# Designing a minibinder against a plant dehydratase

The target is a green-plant 3-hydroxyacyl-[acyl-carrier-protein] dehydratase, an enzyme of fatty acid synthesis. Its site is a largely hydrophobic groove between strands, backed by a helix.

Target sequence: MALTHKETPIETRFPAYPTVMDINKIREILPHRFPFLLVDRVIEYNPGVSAVGIKNVTINDNFFPGHFPERPIMPGVLMVEAMAQVGGVVMLQPEVGGSRENFFFAGVDKVRFRKPVIAGDTLVMRMTLMKLQKRFGIAKMEGKAYVGSDFLMATGSD

The 87-residue binder lays a strand in this groove, with its helices alongside.

Starting design: DDDEDAFLSVSMLFFFPPADVDKERVRRQVAVAKELFPSPDSRRAIFNRLKRRLNNAPESNTEERRFIELFLAELAEDDDDDDDDDD

Co-folded model of the target and the binder:
Amino acid sequence: MALTHKETPIETRFPAYPTVMDINKIREILPHRFPFLLVDRVIEYNPGVSAVGIKNVTINDNFFPGHFPERPIMPGVLMVEAMAQVGGVVMLQPEVGGSRENFFFAGVDKVRFRKPVIAGDTLVMRMTLMKLQKRFGIAKMEGKAYVGSDFLMATGSD
Amino acid sequence: DDDEDAFLSVSMLFFFPPADVDKERVRRQVAVAKELFPSPDSRRAIFNRLKRRLNNAPESNTEERRFIELFLAELAEDDDDDDDDDD
């Protein structure tokens, strides 16, 4: 039976993101652990070039009691940290030069936040390697983040 | 050029230094970082994040602490140049 857009049950209009790399594979690459590991799934992966990772933001995330008790909002610094971890997935390959012990995020520029991220949102993060200076052990990456749950809800409300 | 669908855009700097800390290599790394992030705001952000990482690093992590200390010292030297102290 085929359903029109208005008649399709909402639970069937929400396709899952693909699993290119699950949390077990992510833990093999990234050294971060609870409560600092912030990437739930990699949904697109081009080693040494780019990756797209997601974080499901849940009411059980440990930062909500302190940020803020009356208005739970994901802290912007943790969104930047999550993006840095996706960058780590791109960079921690033998051909690129990183190892788990000798790789770290050092700085950020051009940070702009356009809206709050709340429980129930899926944070979608694309990180792209822009410049690699292997001899000096330095990389520059660009990142962009999206709220996937808001996008799907907006398209479903036509 | 801007992706208006993105709610957050960032430019990020990553290090993967060699195990052995070398002052001359750190000086070259600072020069590269300045080329990649030329604005004073970017340099201040890099400085502040590295200083926080240094403050939170375990004392047993002597190689990372040494690298960050050398990097910060080299990065800060340009900010102190050319000040005139008039009475």
């Amino acid at each position: 039976m085929a359903l029109t857009h208005k008649e399709t049950p909402i639970e069937t209009r929400f396709p899952a993101y693909p699993t290119v790399m699950d949390i077990n594979k992510i833990r093999e690459i990234l050294p971060h652990r609870f409560p600092f590991l912030l990437v739930d799934r990699v949904i697109e992966y081009n080693p040494g070039v780019s990756a797209v990772g997601i974080k499901n933001v849940t009411i059980n995330d440990n930062f909500f009691p302190g940020h803020f008790p009356e208005r739970p909002i994901m802290p912007g610094v943790l969104m930047v940290e999550a993006m840095a971890q996706v960058g780590g997935v791109v960079m921690l390959q033998p051909e690129v030069g990183g190892s788990r012990e000798n790789f770290f995020f050092a700085g950020v520029d051009k940070v702009r936040f356009r809206k709050p991220v709340i429980a129930g949102d899926t944070l979608v993060m694309r990180m792209t390697l822009m410049k690699l200076q292997k001899r000096f052990g330095i990389a520059k990456m660009e990142g962009k983040a999206y709220v996937g749950s808001d996008f799907l809800m907006a398209t479903g409300s036509d | 050029d801007d992706d208006e669908d993105a709610f957050l855009s960032v430019s990020m700097l990553f290090f993967f230094p060699p195990a052995d800390v070398d002052k001359e290599r750190v000086r070259r790394q600072v020069a590269v970082a300045k080329e990649l992030f030329p604005s004073p705001d970017s340099r201040r952000a890099i400085f502040n994040r590295l200083k926080r990482r240094l403050n939170n690093a375990p004392e047993s992590n002597t190689e990372e602490r040494r690298f960050i200390e050398l990097f910060l010292a080299e990065l800060a030297e340009d900010d102190d140049d050319d000040d005139d102290d008039d009475d």

Binder residues named here are all numbered below 70, and target residues above 70. All structures and outcomes come from computation, not experiment. Each trial modifies the running best, initially the starting design.

## Trial 1

Problem: Binder strand residue Leu8 touches target Met83 and Phe113, while Met12 touches Val80, Met83 and Phe105. Is Leu8Ala/Met12Phe predicted to improve on the running best?

Solution: No, it is roughly equal and is not kept. Ala8 loses Met83, while Phe12 keeps methionine's partners and adds Val108. The packing changes may offset each other.

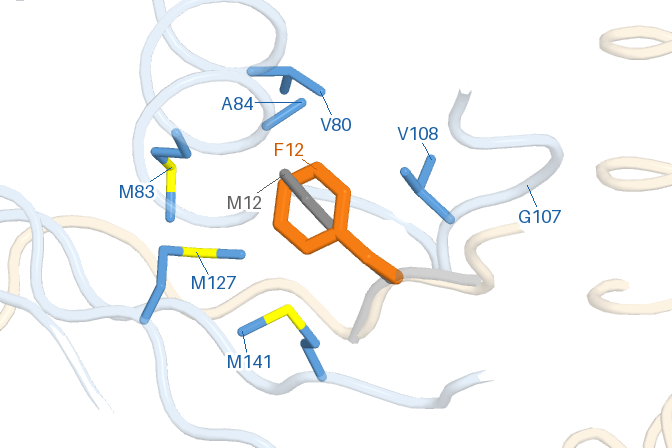
Met12Phe near target Val80, Met83 and Val108, with the old side chain gray, the new orange and target residues blue. Only one of the repeated predictions is pictured each time, with dashes for its possible hydrogen bonds; the text counts only contacts that most of the models share.

## Trial 2

Problem: Leu8 lies against target Phe113; in the binder's first helix, Arg28 contacts Phe136 and Ala33 grazes Ile138. Is Leu8Asn/Arg28Val/Ala33Ser an improvement or a regression?

Solution: A predicted regression, so it is dropped. The helix contacts persist, but Asn8 loses leucine's packing and backbone hydrogen bond to Ala145. A polar amide probably suits this greasy pocket poorly.

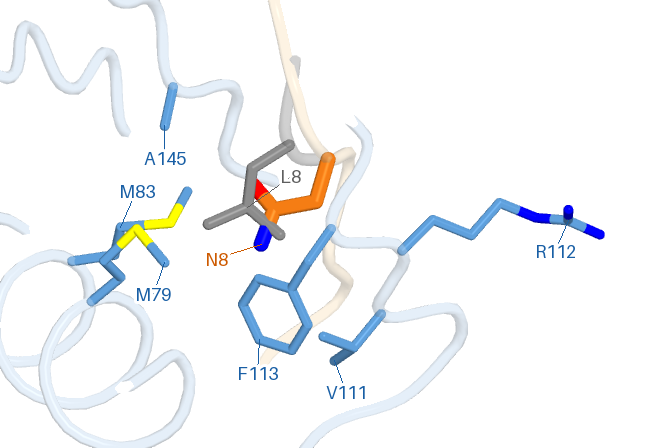
Leu8Asn near target Met83, Phe113 and Ala145.

## Trial 3

Problem: On the first helix, Arg25 brushes target Arg135 and Arg28 meets Phe136; loop residue Phe37 rests against Asp109 and Lys140. Does Arg25Ile/Arg28Ala/Phe37Glu outperform the running best?

Solution: No, it is predicted to underperform and is discarded. Ala28 retains Phe136, but Ile25 has no stable partner and Glu37 only skims Lys140. Replacing a ring with negative charge near Asp109 may be costly.

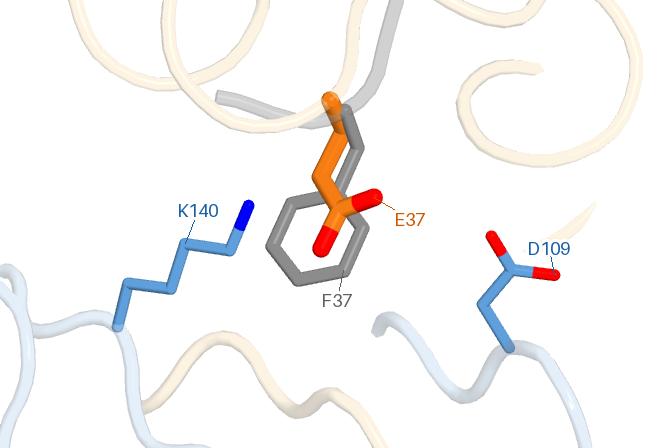
Phe37Glu near target Asp109 and Lys140.

## Trial 4

Problem: Strand residues Leu8, Val10 and Phe15 form backbone hydrogen bonds with target Ala145, Gly143 and Phe104, respectively. What does Leu8Val/Val10Met/Phe15Pro do to the interaction?

Solution: It loosens the predicted interaction and is dropped. Val8 now pairs with Gly143 and Met10 with Met141, suggesting that the strand slips by two residues. Pro15, lacking an amide hydrogen, loses the bond to Phe104.

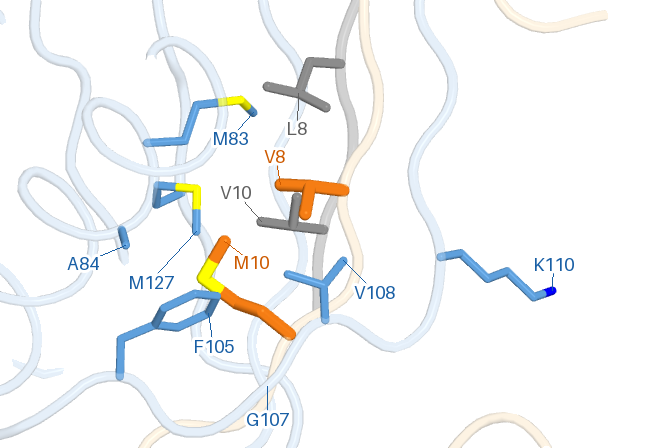
Leu8Val/Val10Met near target Met83, Ala84 and Phe105, with the old binder overlaid on the new pose.

## Trial 5

Problem: Strand residue Phe14 contacts target Ala84, Phe103, Phe105 and Met141; Ser42, in the second helix, hydrogen-bonds to Asp109. Is Phe14Met/Ser42His predicted to be an improvement?

Solution: No, it is about equal, and the running best stands. Met14 keeps those partners except Ala84, while His42 makes no lasting contact. Flexible, hydrophobic methionine seems an adequate substitute for the ring.

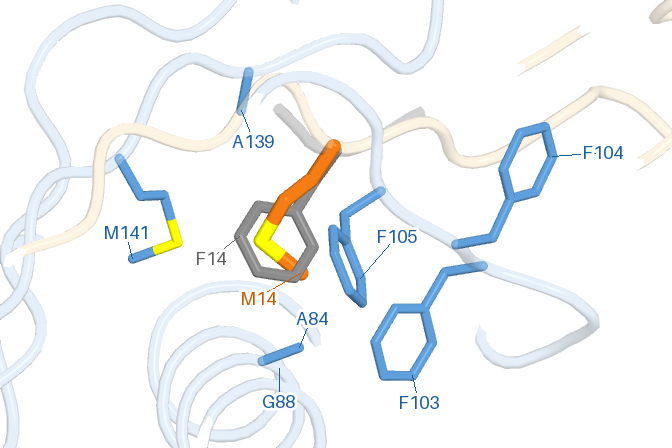
Phe14Met near target Phe103, Phe105 and Met141.

## Trial 6

Problem: Strand residue Ser11 hydrogen-bonds to target Glu142 and, like Ser42, contacts Asp109. Is Ser11His/Ser42Asn an improvement or a regression?

Solution: Neither; predicted binding is on par, and it is not kept. His11 trades the Glu142 hydrogen bond for packing against Lys140 and Glu142. Both new residues still bond to Asp109, which may explain the tolerance.

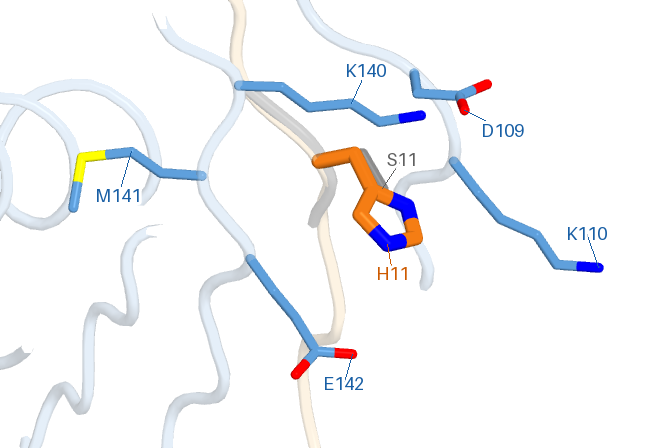
Ser11His near target Asp109, Lys140 and Glu142.

## Trial 7

Problem: Phe15 touches target Phe104, Ala106 and Ile138; Gln29, in the first helix, hydrogen-bonds to Phe136's backbone. Does Phe15Tyr/Gln29Tyr outperform the running best?

Solution: No, it is computed to underperform and is set aside. Both tyrosines preserve the old contacts, leaving the cause unclear, although binder Phe16 loses Leu132 and Ile138.

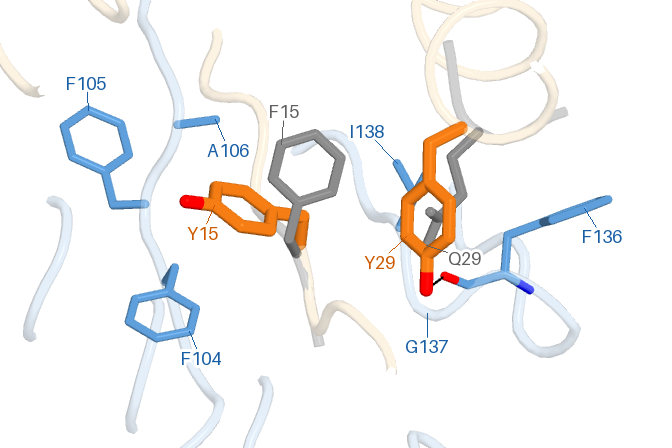
Phe15Tyr/Gln29Tyr near target Phe104, Phe136 and Ile138.

## Trial 8

Problem: Leu8 nestles against target Met83, Ser11 against Asp109, and second-helix Arg53 against Phe104. Say what Leu8Asp/Ser11Trp/Arg53Phe does to the interaction.

Solution: It loosens the predicted interaction and is dropped. No reliable placement emerges, so new contacts are unknown. Burying aspartate's charge or accommodating bulky tryptophan could be responsible.

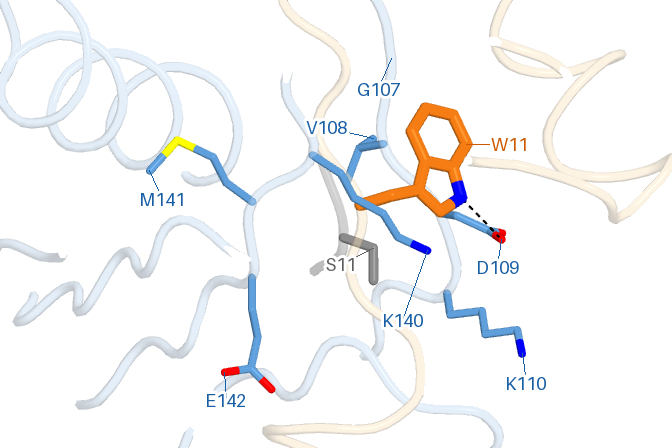
Ser11Trp with target Asp109, Lys140 and Glu142.

## Trial 9

Problem: At the strand's start, Phe7 contacts a target patch including Met79, Val117 and Leu123, while Leu8 touches Met83 and Phe113. Is Phe7Ile/Leu8Ile predicted to improve binding?

Solution: No, it is roughly equal and is not adopted. Ile7 loses those three partners but retains its backbone bonds; Ile8 keeps leucine's contacts and adds Met79. The ring at position 7 appears dispensable.

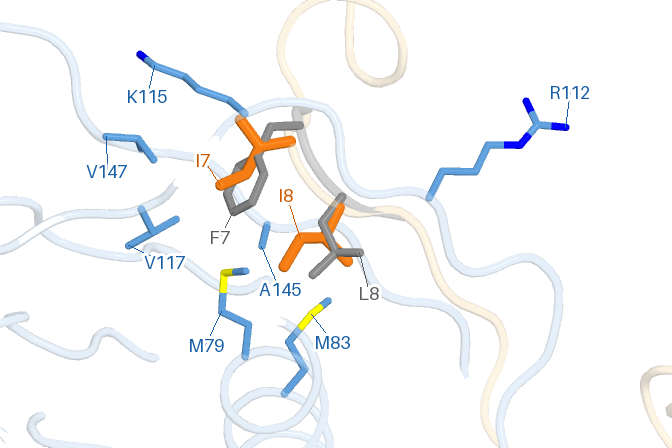
Phe7Ile/Leu8Ile near target Met79, Met83 and Val117.

## Trial 10

Problem: Val10 sits among target Met83, Val108, Val111 and Gly143; Phe67, in the third helix, touches Phe104. Is Val10Leu/Phe67Leu an improvement or a regression?

Solution: A predicted regression, so it is discarded. The complex is too uncertain to read contacts from. Compact, strand-favoring valine may fit better than leucine, but removing Phe67's ring could also matter.

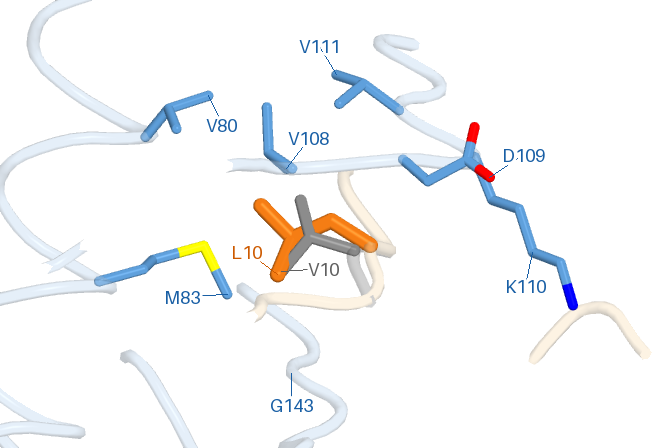
Val10Leu with target Val108, Val111 and Gly143.

## Trial 11

Problem: Phe7 reaches target Met79 and Val117, first-helix Val32 touches Gln133, Phe136 and Ile138, and Ser42 bonds to Asp109. Does Phe7Gly/Val32Ile/Ser42Ala outperform the running best?

Solution: Yes, it is predicted to, and all three swaps carry forward. Gly7 retains only backbone bonds, Ile32 keeps valine's partners, and Ala42 touches Asp109 without hydrogen bonding. Binder Leu8 gains Met79, Leu50 gains Phe104, and Arg49 bonds to Phe105's backbone. The binder may settle more snugly, though no single swap can be credited.

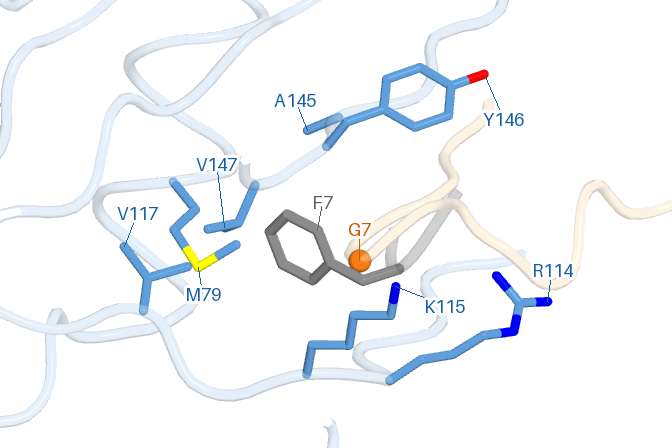
Phe7Gly near target Met79, Arg114 and Ala145.

## Trial 12

Problem: Strand residue Leu13 rests on target Ala106, and Phe15 on Phe104, Ala106 and Ile138. Say what Leu13Met/Phe15Met does to the interaction.

Solution: It greatly tightens the predicted interaction and becomes the running best. Met13 adds packing against Gly107 and Ile138, while Met15 preserves the ring's partners. Unbranched, flexible side chains may mold better to this surface, although their separate contributions are unknown.

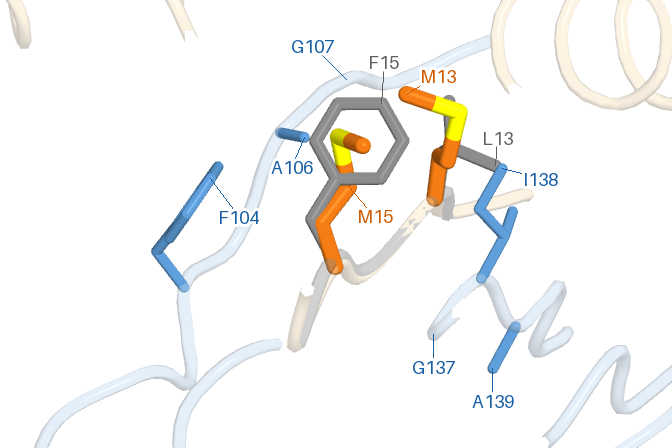
Leu13Met/Phe15Met near target Phe104, Ala106 and Ile138.

## Trial 13

Problem: Phe14 now contacts target Ala84, Phe103, Phe105, Met127 and Met141, and Arg28 leans on Phe136. Is Phe14Ile/Arg28Gly predicted to be an improvement?

Solution: No, it is a large step backward and is dropped. Ile14 packs against only Phe103 and Met141, and Gly28 scarcely reaches Phe136. Branched isoleucine may fill the pocket less well than phenylalanine or methionine, and glycine may destabilize the helix.

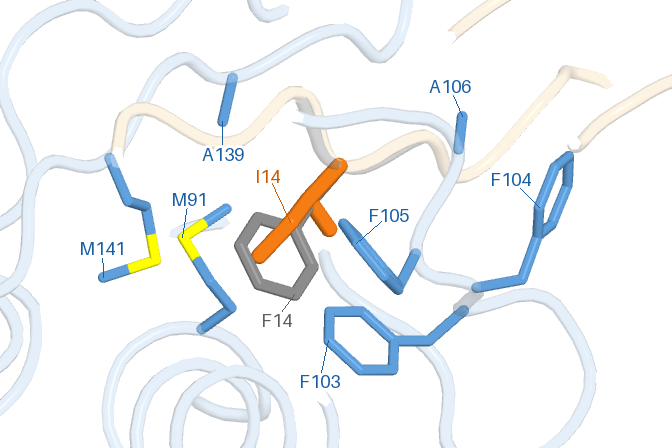
Phe14Ile near target Phe103, Phe105 and Met141.

## Trial 14

Problem: Met12 lies among target Val80, Met83 and Phe105; second-helix Ile46 grazes Ala106 and Gly107. Is Met12Arg/Ile46Ser an improvement or a regression?

Solution: A large predicted regression, so it is discarded. Without a trustworthy bound structure, reasons are tentative: arginine would bring charge into a hydrophobic pocket, and serine might weaken the binder's own fold.

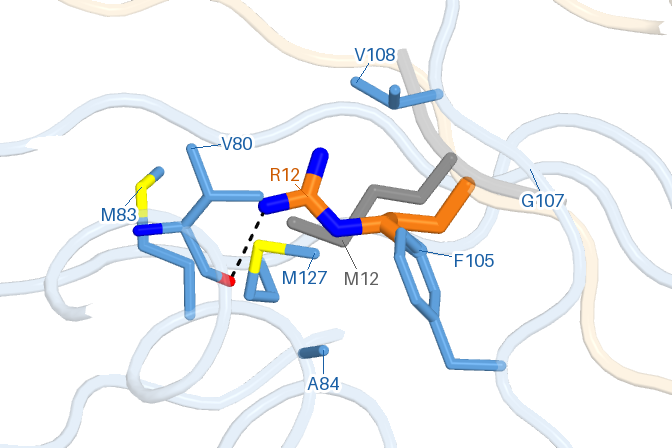
Met12Arg with target Val80, Met83 and Phe105.

## Trial 15

Problem: Val10 touches target Val108, Val111 and Gly143, beside Met12's pocket. Does Val10Phe/Met12Phe outperform the running best?

Solution: No, it is predicted to underperform and is not kept. Phe10 leaves Val108 for Met153, Ala154 and Thr155, while Phe12 adds Val108 and Gly143. Since Phe12 is tolerated alongside Ala8 in trial 1, the likelier burden is Phe10 or crowding between the rings.

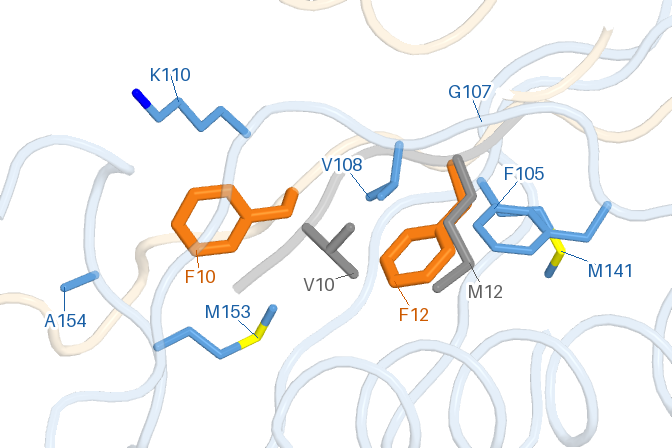
Val10Phe/Met12Phe near target Phe105, Val108 and Met153.

## The resulting design

The overall best carries Phe7Gly/Leu13Met/Phe15Met/Val32Ile/Ser42Ala. It is predicted to bind far better than the start, with a confidently modelled interface.

Final sequence: DDDEDAGLSVSMMFMFPPADVDKERVRRQVAIAKELFPSPDARRAIFNRLKRRLNNAPESNTEERRFIELFLAELAEDDDDDDDDDD

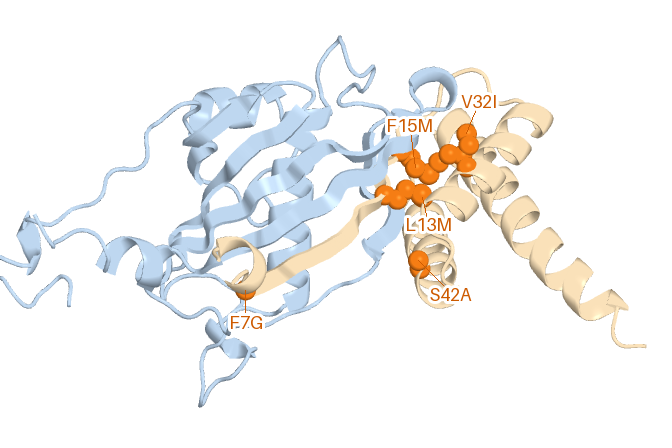
The final complex, with the target pale blue, the binder pale orange and side chains that differ from the start as orange spheres.

## What this target wants

The predictions favor a binder strand, spanning positions 7 to 15, whose backbone pairs with both sides of the groove. Its inward face suits hydrophobic residues: leucine or isoleucine at 8, compact valine at 10, and methionine or phenylalanine at 12 and 14. On the other face, they favor methionines together at 13 and 15, over target Phe104, Ala106 and Ile138. Binder position 7 needs no large side chain, and 42 tolerates variety.

They also favor retaining binder Arg28 against target Phe136, and binder Phe37 against target Asp109 and Lys140. They argue against polar or charged residues at 8 and 12, extra bulk at 10, isoleucine at 14 and proline within the strand. Because every swap is tested alongside others, each preference remains an inference.